# A nanobody against a Vibrio ribbon-helix-helix protein

The target was a ribbon-helix-helix domain-containing protein from Vibrio: MCEIFANQPKENYQFITRSVRIDGHATSVKLEASFWNILEEIAQAQSMSLPRFIGLIYREALEYTGDITNFASLLRCACLIYLRDPTDVMTHVRSQLLASRTSTV

The starting binder was a nanobody: QVQLQESGGGLVQAGGSLRLSCAASGQTDSILSMGWFRQAPGKEREFVALIFWFTGRTYYADSVQGRFTISRDNAETTVYLQMNSLKPEDTAVYYCAAKLLFSDDDRNKWDYWGQGTQVTVSS

Structure prediction before any mutation:
């Protein structure tokens, strides 16, 4: 039974570091590949590039909390929220995709 | 580089069914999502369906919800569009598209497109 977890492709949890520009500052974000996959899925659903989506999350989180001390963990937990209950995100995705035109894609 | 090849288009009576296929080849290990679009004469190309490769989650346009099903072959990088209860307004050229991980493009831009396959639904 643990084989599903222990014998998964090693690529799933390989660290990937990306530079993200937030408010004019370049910030490094290091996450496992599986989390980057999920963040990109959510970003496409929001009709955003991944850097813009991450920047939006950062600004909104800063507005709510006043400080960001563990952004990588916040992003991982956002992926878990999406995976557990995608309904609100999915409603937005469907609306954005239906409004999408071929000239922009 | 990714190449997309559609197949399965054709002529069908209203109420009938067709199954479209899209085989992806080349550097396919970075696919984020694959999807289907369609374009009828004199109209803008419109979204039909997509599937996210990692999660398997699917999304549909309202006009096809409940009638069309997108699916994939896990062993091959191939997506399918099962189109049931076809109507004359489903007549269009259907295009397969793929979006790659870490694309730098903004706003729902798809990285690769197929050449299209004609679907014609007669009354």
């Amino acid at each position: 039974m643990c084989e599903i977890f222990a014998n998964q492709p090693k690529e799933n949890y390989q660290f990937i570091t990306r530079s993200v520009r937030i408010d004019g500052h370049a910030t490094s974000v290091k996450l496992e590949a599986s989390f980057w996959n999920i963040l990109e899925e959510i970003a496409q659903a929001q009709s955003m590039s991944l850097p813009r989506f991450i920047g939006l999350i950062y600004r909104e989180a800063l507005e709510y909390t006043g400080d960001i001390t563990n952004f990588a963990s916040l992003l991982r937990c956002a992926c878990l929220i999406y995976l557990r209950d995608p309904t609100d995100v999915m409603t937005h995705v469907r609306s954005q995709l239906l409004a999408s035109r071929t000239s922009t894609v | 580089q990714v190449q997309l090849q559609e197949s399965g288009g054709g002529l069908v009576q209203a109420g009938g069914s067709l199954r479209l296929s899209c085989a992806a080849s080349g550097q396919t290990d970075s696919i984020l999502s694959m999807g289907w679009f369609r374009q009828a004469p004199g109209k803008e190309r419109e979204f039909v369906a997509l599937i996210f490769w990692f999660t398997g989650r699917t999304y549909y346009a309202d006009s096809v919800q409940g009638r069309f099903t997108i699916s994939r072959d896990n062993a091959e990088t191939t997506v399918y569009l099962q189109m049931n209860s076809l109507k004359p307004e489903d007549t269009a050229v259907y295009y397969c598209a793929a979006k790659l991980l870490f694309s730098d493009d903004d706003r729902n831009k798809w990285d690769y497109w197929g050449q299209g396959t004609q679907v014609t639904v007669s009354s």

The site centred on the target's helical stretch from S34 to A45. It was flanked by a strand bearing I16 and R18, the S47–S49 loop, and a helical patch around Y82 and P86. Numbering is sequential along each chain, with no antibody scheme.

All structures and outcomes here were computed, and no affinity was measured. Each design was compared with its parent, the best design up to that point.

## The CDRs over the central helix

The first design was L50D, at a CDR2 leucine with no steady target contact. It was predicted to bind more loosely than the parent, and no reliable pose emerged. The leucine may have supported the binder's own surface, where a charge would be awkward.

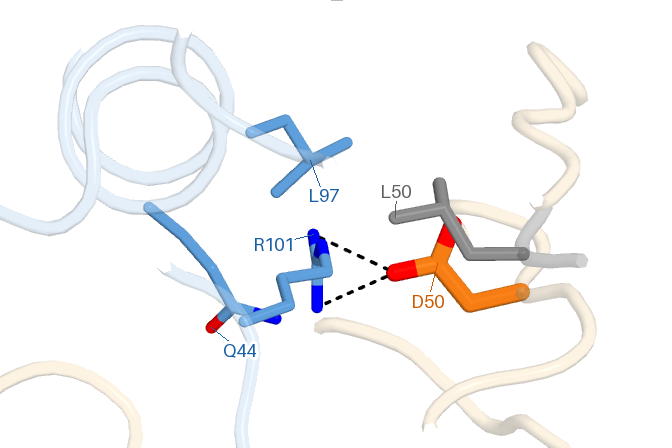
L50D near target Q44, L97 and R101, with the old side chain gray, the new one orange and target residues blue. Throughout, dashed lines are the polar contacts of just the one model drawn; the text goes by what most predictions agree on, which may be fewer bonds.

F52Y/F102L changed two aromatics. Binder F52 lay against target E41 and Q44, while F102 covered target I16, R18 and W36 and hydrogen-bonded to E40 through its backbone. The complex was expected to form far less readily, and its geometry was uncertain. Either a crowded hydroxyl at 52 or the missing ring at 102 could have been responsible.

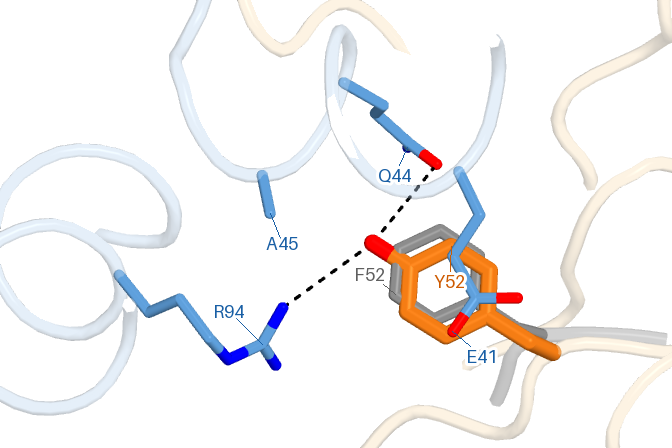
F52Y beside target E41, Q44, A45 and R94.

In L32H/W110G, the CDR1 leucine had rested on target E40, E41 and Q44, and the CDR3 tryptophan had only grazed Q44. Computed affinity was on par with the parent, which was retained. H32 stayed against E40 and E41 and hydrogen-bonded to the E41 backbone, while G110 made no lasting contact. The pose shifted, gaining contacts with target L50 and P51 and losing others with Y82 and S47, a trade that apparently balanced.

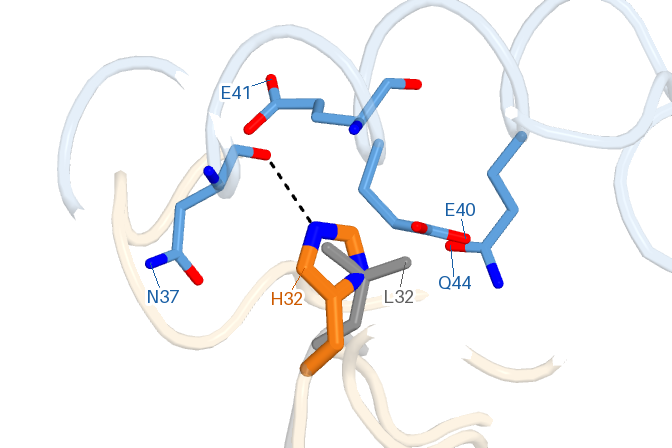
L32H with target N37, E40, E41 and Q44.

F54Y/T55A altered CDR2 where F54 sat on target S34, N37 and I38, and T55 hydrogen-bonded to target E41. Swapping in this pair gave a much weaker predicted binder that could not be placed with confidence. Alanine cannot make the threonine's side-chain hydrogen bond, and tyrosine may have been too long, but the effects were not separated.

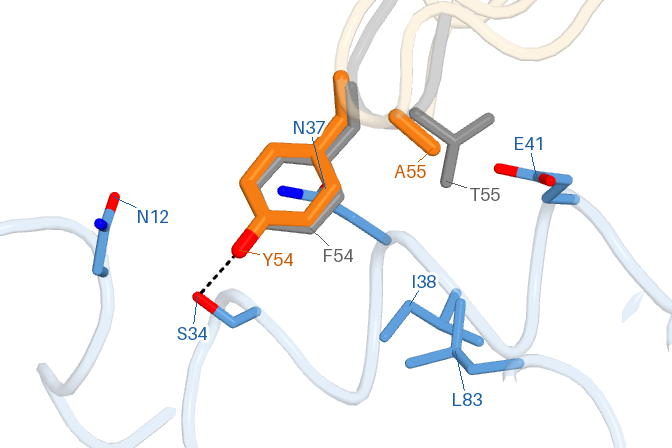
F54Y/T55A among target S34, N37, I38 and E41.

L32Y/S33D replaced the leucine on target E40, E41 and Q44, along with the serine hydrogen-bonded to Q44. Modelled engagement of the target was sharply reduced, with no dependable pose. Aspartate would have brought negative charge near the target's glutamates, though the bulkier tyrosine could also have interfered.

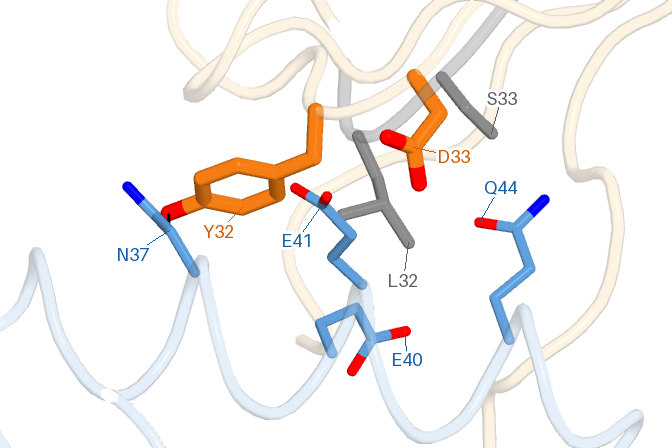
L32Y/S33D facing target N37, E40, E41 and Q44.

## The flanks of the site and the helix between them

Next came Y59K/R107E. Binder Y59 had leaned on target M90, and R107 had brushed target S49. The result was a tighter predicted binder, and it became the parent. K59 hydrogen-bonded to the backbone of target A45, while E107 settled along S47, M48 and S49 and formed a salt bridge with target R52. Reversing the charge near that arginine made chemical sense, although either mutation could have supplied the gain.

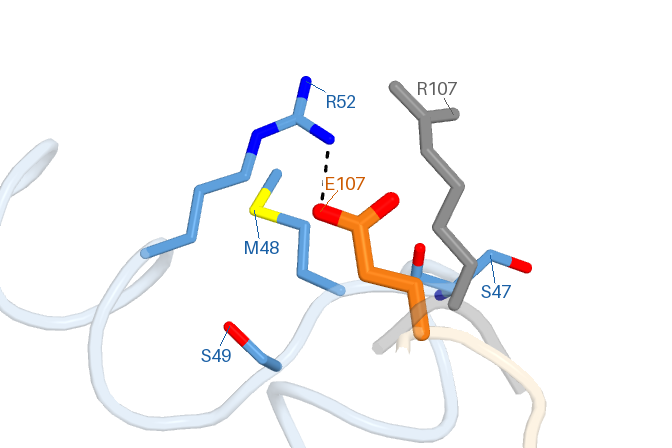
R107E with target S47, M48, S49 and R52.

L101Y enlarged a CDR3 residue lying on target N37 and E40. With this mutation, the complex was predicted to form much less readily. Tyrosine touched the same residues, but binder E107 no longer packed against target R52. The ring may have displaced the loop, though these contacts hardly explained so large a loss.

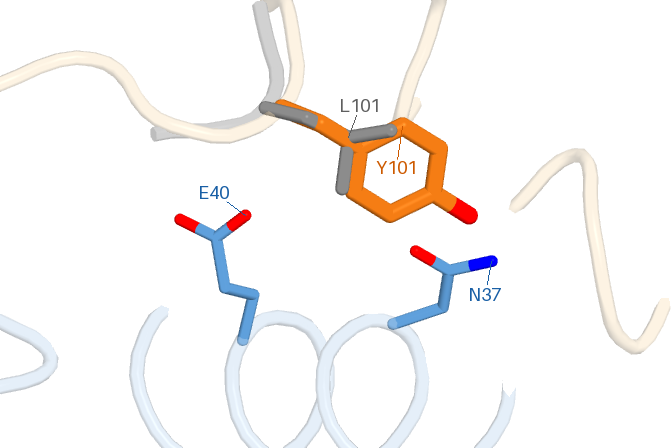
L101Y against target N37 and E40.

F54N/R57Q changed the ring on target S34, N37 and I38, and the arginine that lay over target Y82, L83 and P86 and hydrogen-bonded to the Y82 and L83 backbone. In silico, affinity declined. N54 only skimmed N37 and E41, while Q57 kept P86 and hydrogen-bonded to T87. CDR3 also lost packing against target R18 and R52. The shorter side chains probably covered too little surface.

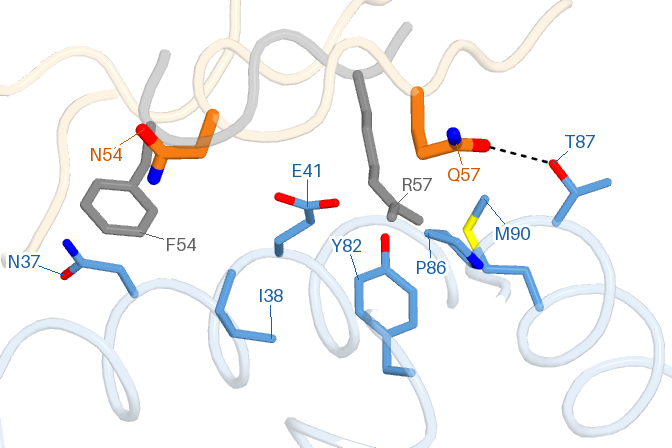
R57Q/F54N with target N37, I38, E41, Y82, P86 and T87.

R57P/N108Y replaced that same arginine and a CDR3 asparagine hydrogen-bonded to target S47. The binder ended up far weaker in the prediction, without a trustworthy pose. Proline would have removed the arginine's reach and might have distorted CDR2, but this design alone could not assign the loss.

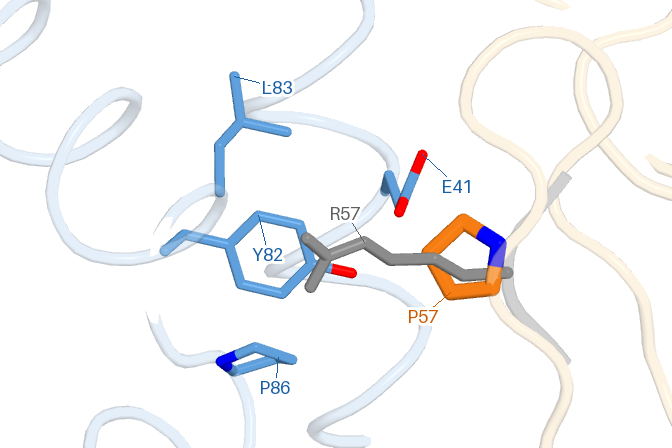
R57P, laid onto the earlier design's pose, near target E41, Y82, L83 and P86.

S33V exchanged the serine hydrogen-bonded to target Q44 for a branched, nonpolar residue. Predicted engagement fell steeply, and the binder found no convincing placement. Together with the aspartate tried earlier, this suggested that position 33 needed a small, neutral hydrogen-bonding side chain.

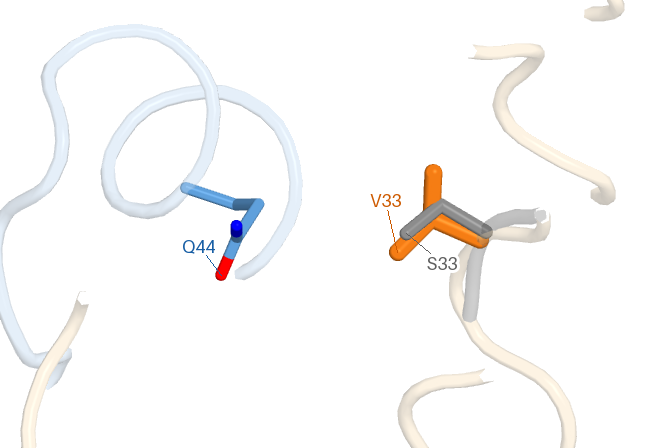
S33V next to target Q44.

K59M/D106E involved the lysine bonded to the backbone of target A45 and an aspartate with no stable target contact. The model made this a tighter binder, and both mutations were carried forward. In a shifted pose, M59 packed against target A45, M90, V93 and L97, while E106 remained unengaged. Binder E107 gained a hydrogen bond to the target S49 backbone, and R57 lost its bond to L83. Methionine plausibly suited that nonpolar patch better than lysine, though it was not tested alone.

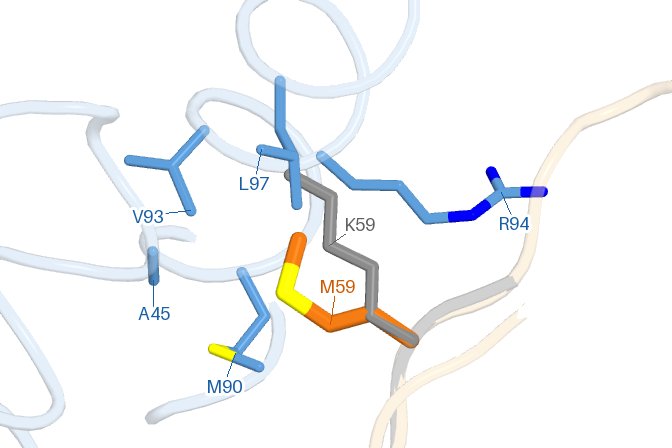
K59M, with the old binder laid onto the new pose, among target A45, M90, V93 and L97.

N108Y was then tried by itself, replacing the asparagine hydrogen-bonded to target S47. The complex was expected to form more readily, so this design became the parent. Y108 spread across target Q44, S47 and M48. Binder D104 gained a salt bridge with target R18, and the E106 backbone bonded to target S49, while some packing on E40, E41 and P51 was lost. The broad ring seemingly helped seat CDR3. This also made proline the likelier cause of the R57P/N108Y loss, although the parents differed.

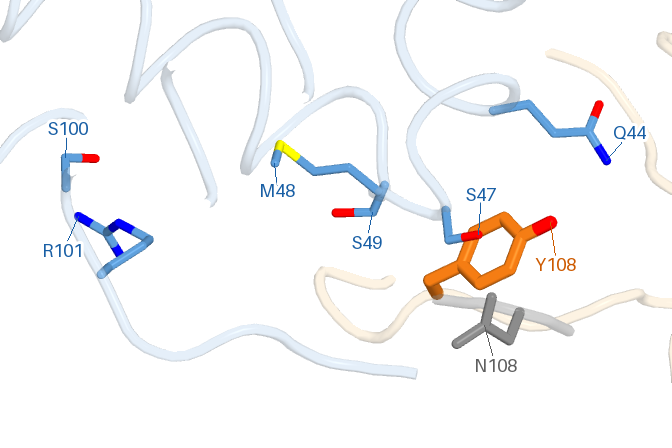
N108Y with target Q44, S47, M48 and S49.

## CDR3 along the strand, helix and loop

K99F/Y108F put phenylalanine in place of the lysine on target Q44 and the tyrosine on Q44, S47 and M48. Calculated affinity dropped far below the parent's. Both rings kept their predecessors' contacts, and CDR2 traded some packing on target A45 for M90, so the contacts offered little explanation. The lysine's charge or the tyrosine's hydroxyl may have mattered.

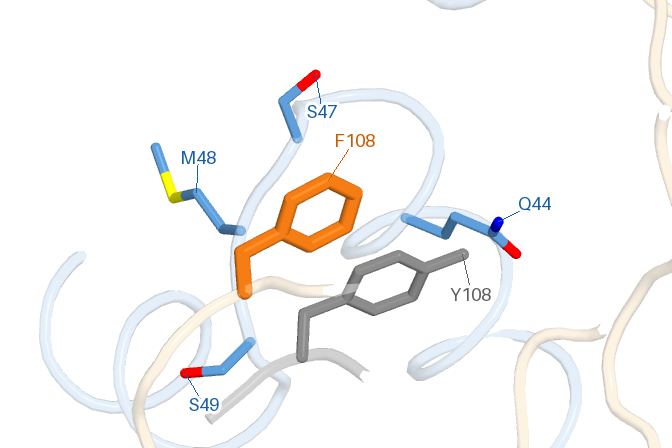
Y108F against target Q44, S47, M48 and S49.

L101Y/F102R changed the leucine on target N37 and E40 and the phenylalanine over target I16, R18 and W36. These swaps left a weaker predicted binder. Y101 kept the leucine's partners, but R102 retained only the backbone hydrogen bond to E40. Arginine was probably a poor match for a largely hydrophobic patch that already held R18, although L101Y had also been unfavorable alone.

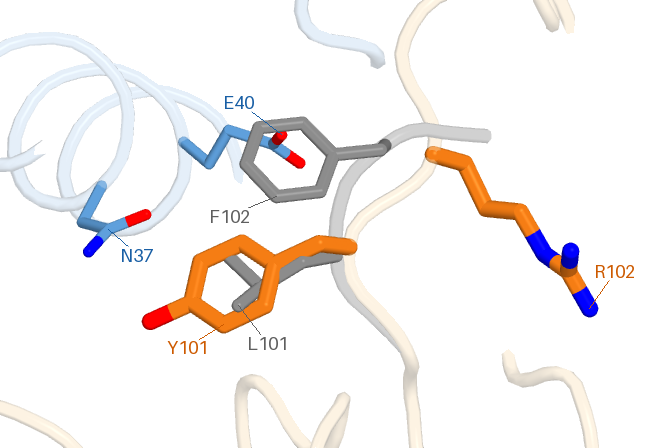
F102R/L101Y, with the old binder laid onto the new pose, near target N37 and E40.

F54A/Y108N removed the rings lying on target S34, N37 and I38 and on target Q44, S47 and M48. Computed engagement was reduced. A54 scarcely reached N37, and N108 returned to hydrogen-bonding with S47. The pose moved, breaking the binder's D104 salt bridge and E106 backbone bond. Undoing N108Y could itself have accounted for a loss, leaving alanine's share uncertain.

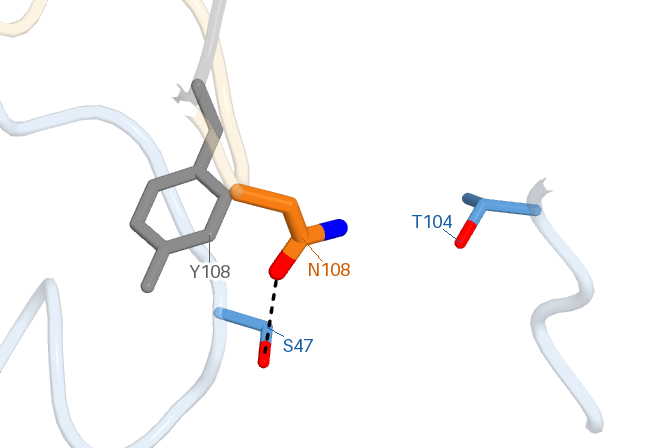
Y108N, with the old binder laid onto the new pose, near target S47 and T104.

In F102G/E107P, the phenylalanine had covered target I16, R18 and W36, while the glutamate by now only brushed target S49. This design was predicted to bind more loosely. G102 preserved the backbone bond to target E40 but none of the ring's packing, and P107 rested on target S47 and M48. Binder D104 lost its salt bridge, and F54 slipped off target S34 and N37. The uncovered patch was a likely cost, though both mutations could also have reshaped the loop.

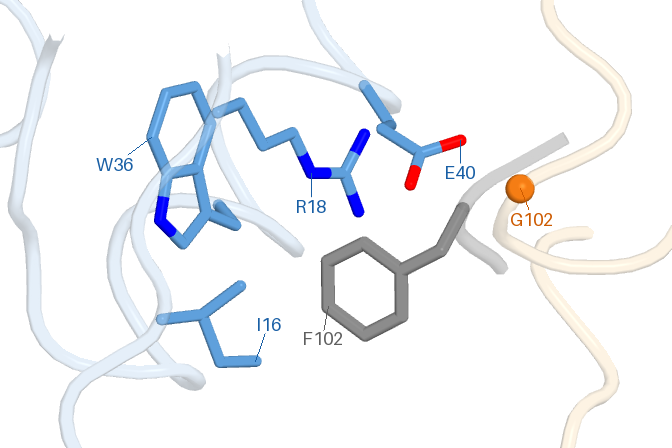
F102G with target I16, R18, W36 and E40.

E107D/Y108Q shortened the glutamate near target S49 and replaced the tyrosine on Q44, S47 and M48. The modelled complex formed less readily. D107 touched M48, hydrogen-bonded to S49 and made a salt bridge with target R52, but Q108 reached only S47, and binder E106 lost its backbone bond. The added polar contacts apparently did not repay the loss of the ring.

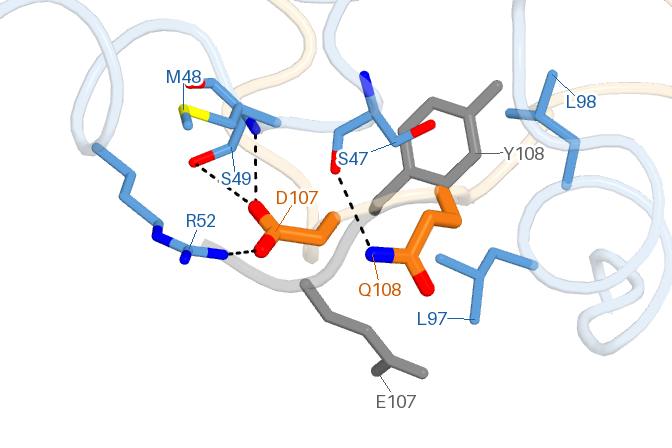
Y108Q/E107D, with the old binder laid onto the new pose, beside target S47, M48, S49 and R52.

E107R/Y108N restored the starting residues at those same positions along the target's S47–S49 loop. Predicted affinity declined relative to the parent. R107 made no persistent contact, and N108 touched S47 and M48 but not Q44. The binder's D104 and E106 bonds to target R18 and S49 disappeared, as would be expected if they depended on the tyrosine. Repulsion from target R52 may have added to the loss.

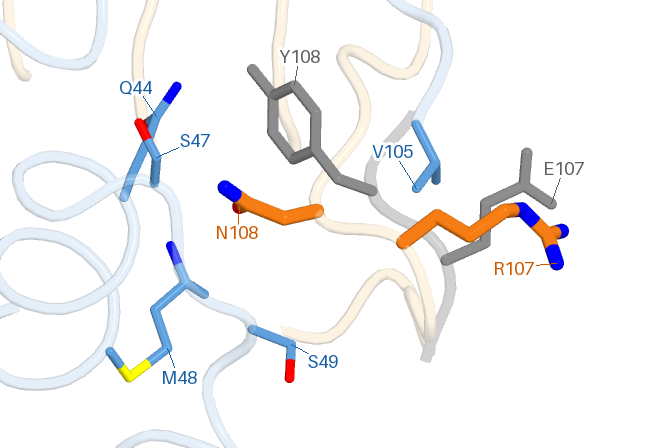
Y108N/E107R with target Q44, S47, M48 and S49.

## What this target wants

The best design carried Y59M/D106E/R107E/N108Y. It had a confidently modelled interface and was predicted to bind far better than the start.

Its sequence was: QVQLQESGGGLVQAGGSLRLSCAASGQTDSILSMGWFRQAPGKEREFVALIFWFTGRTMYADSVQGRFTISRDNAETTVYLQMNSLKPEDTAVYYCAAKLLFSDDEEYKWDYWGQGTQVTVSS

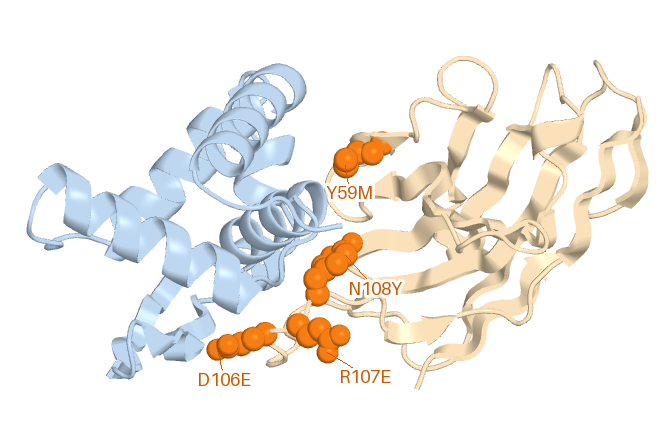
The final complex, with the target pale blue, the binder pale orange and side chains that differ from the start as orange spheres.

The predictions favored keeping the binder's grip on the central helix: small, polar S33 against target Q44, T55 bonded to E41, phenylalanines at 52 and 54, K99 on Q44, and leucine at 101. On the flanks, they favored F102 over target I16, R18 and W36, D104 paired with R18, and a long arginine at 57 reaching P86. Much of this evidence came from paired mutations.

The clearest single gain was tyrosine at binder position 108, across target Q44, S47 and M48. Methionine at 59 near target A45 and glutamate at 107 were also favored, with less certainty: each arrived with another mutation, and the salt bridge from E107 to target R52 did not persist.

The predictions argued against valine at binder position 33, tyrosine at 101, aspartate at 50 and probably proline at 57. Designs that replaced the rings at 54, 102 or 108 with small or polar residues consistently fared worse, even when they gained hydrogen bonds.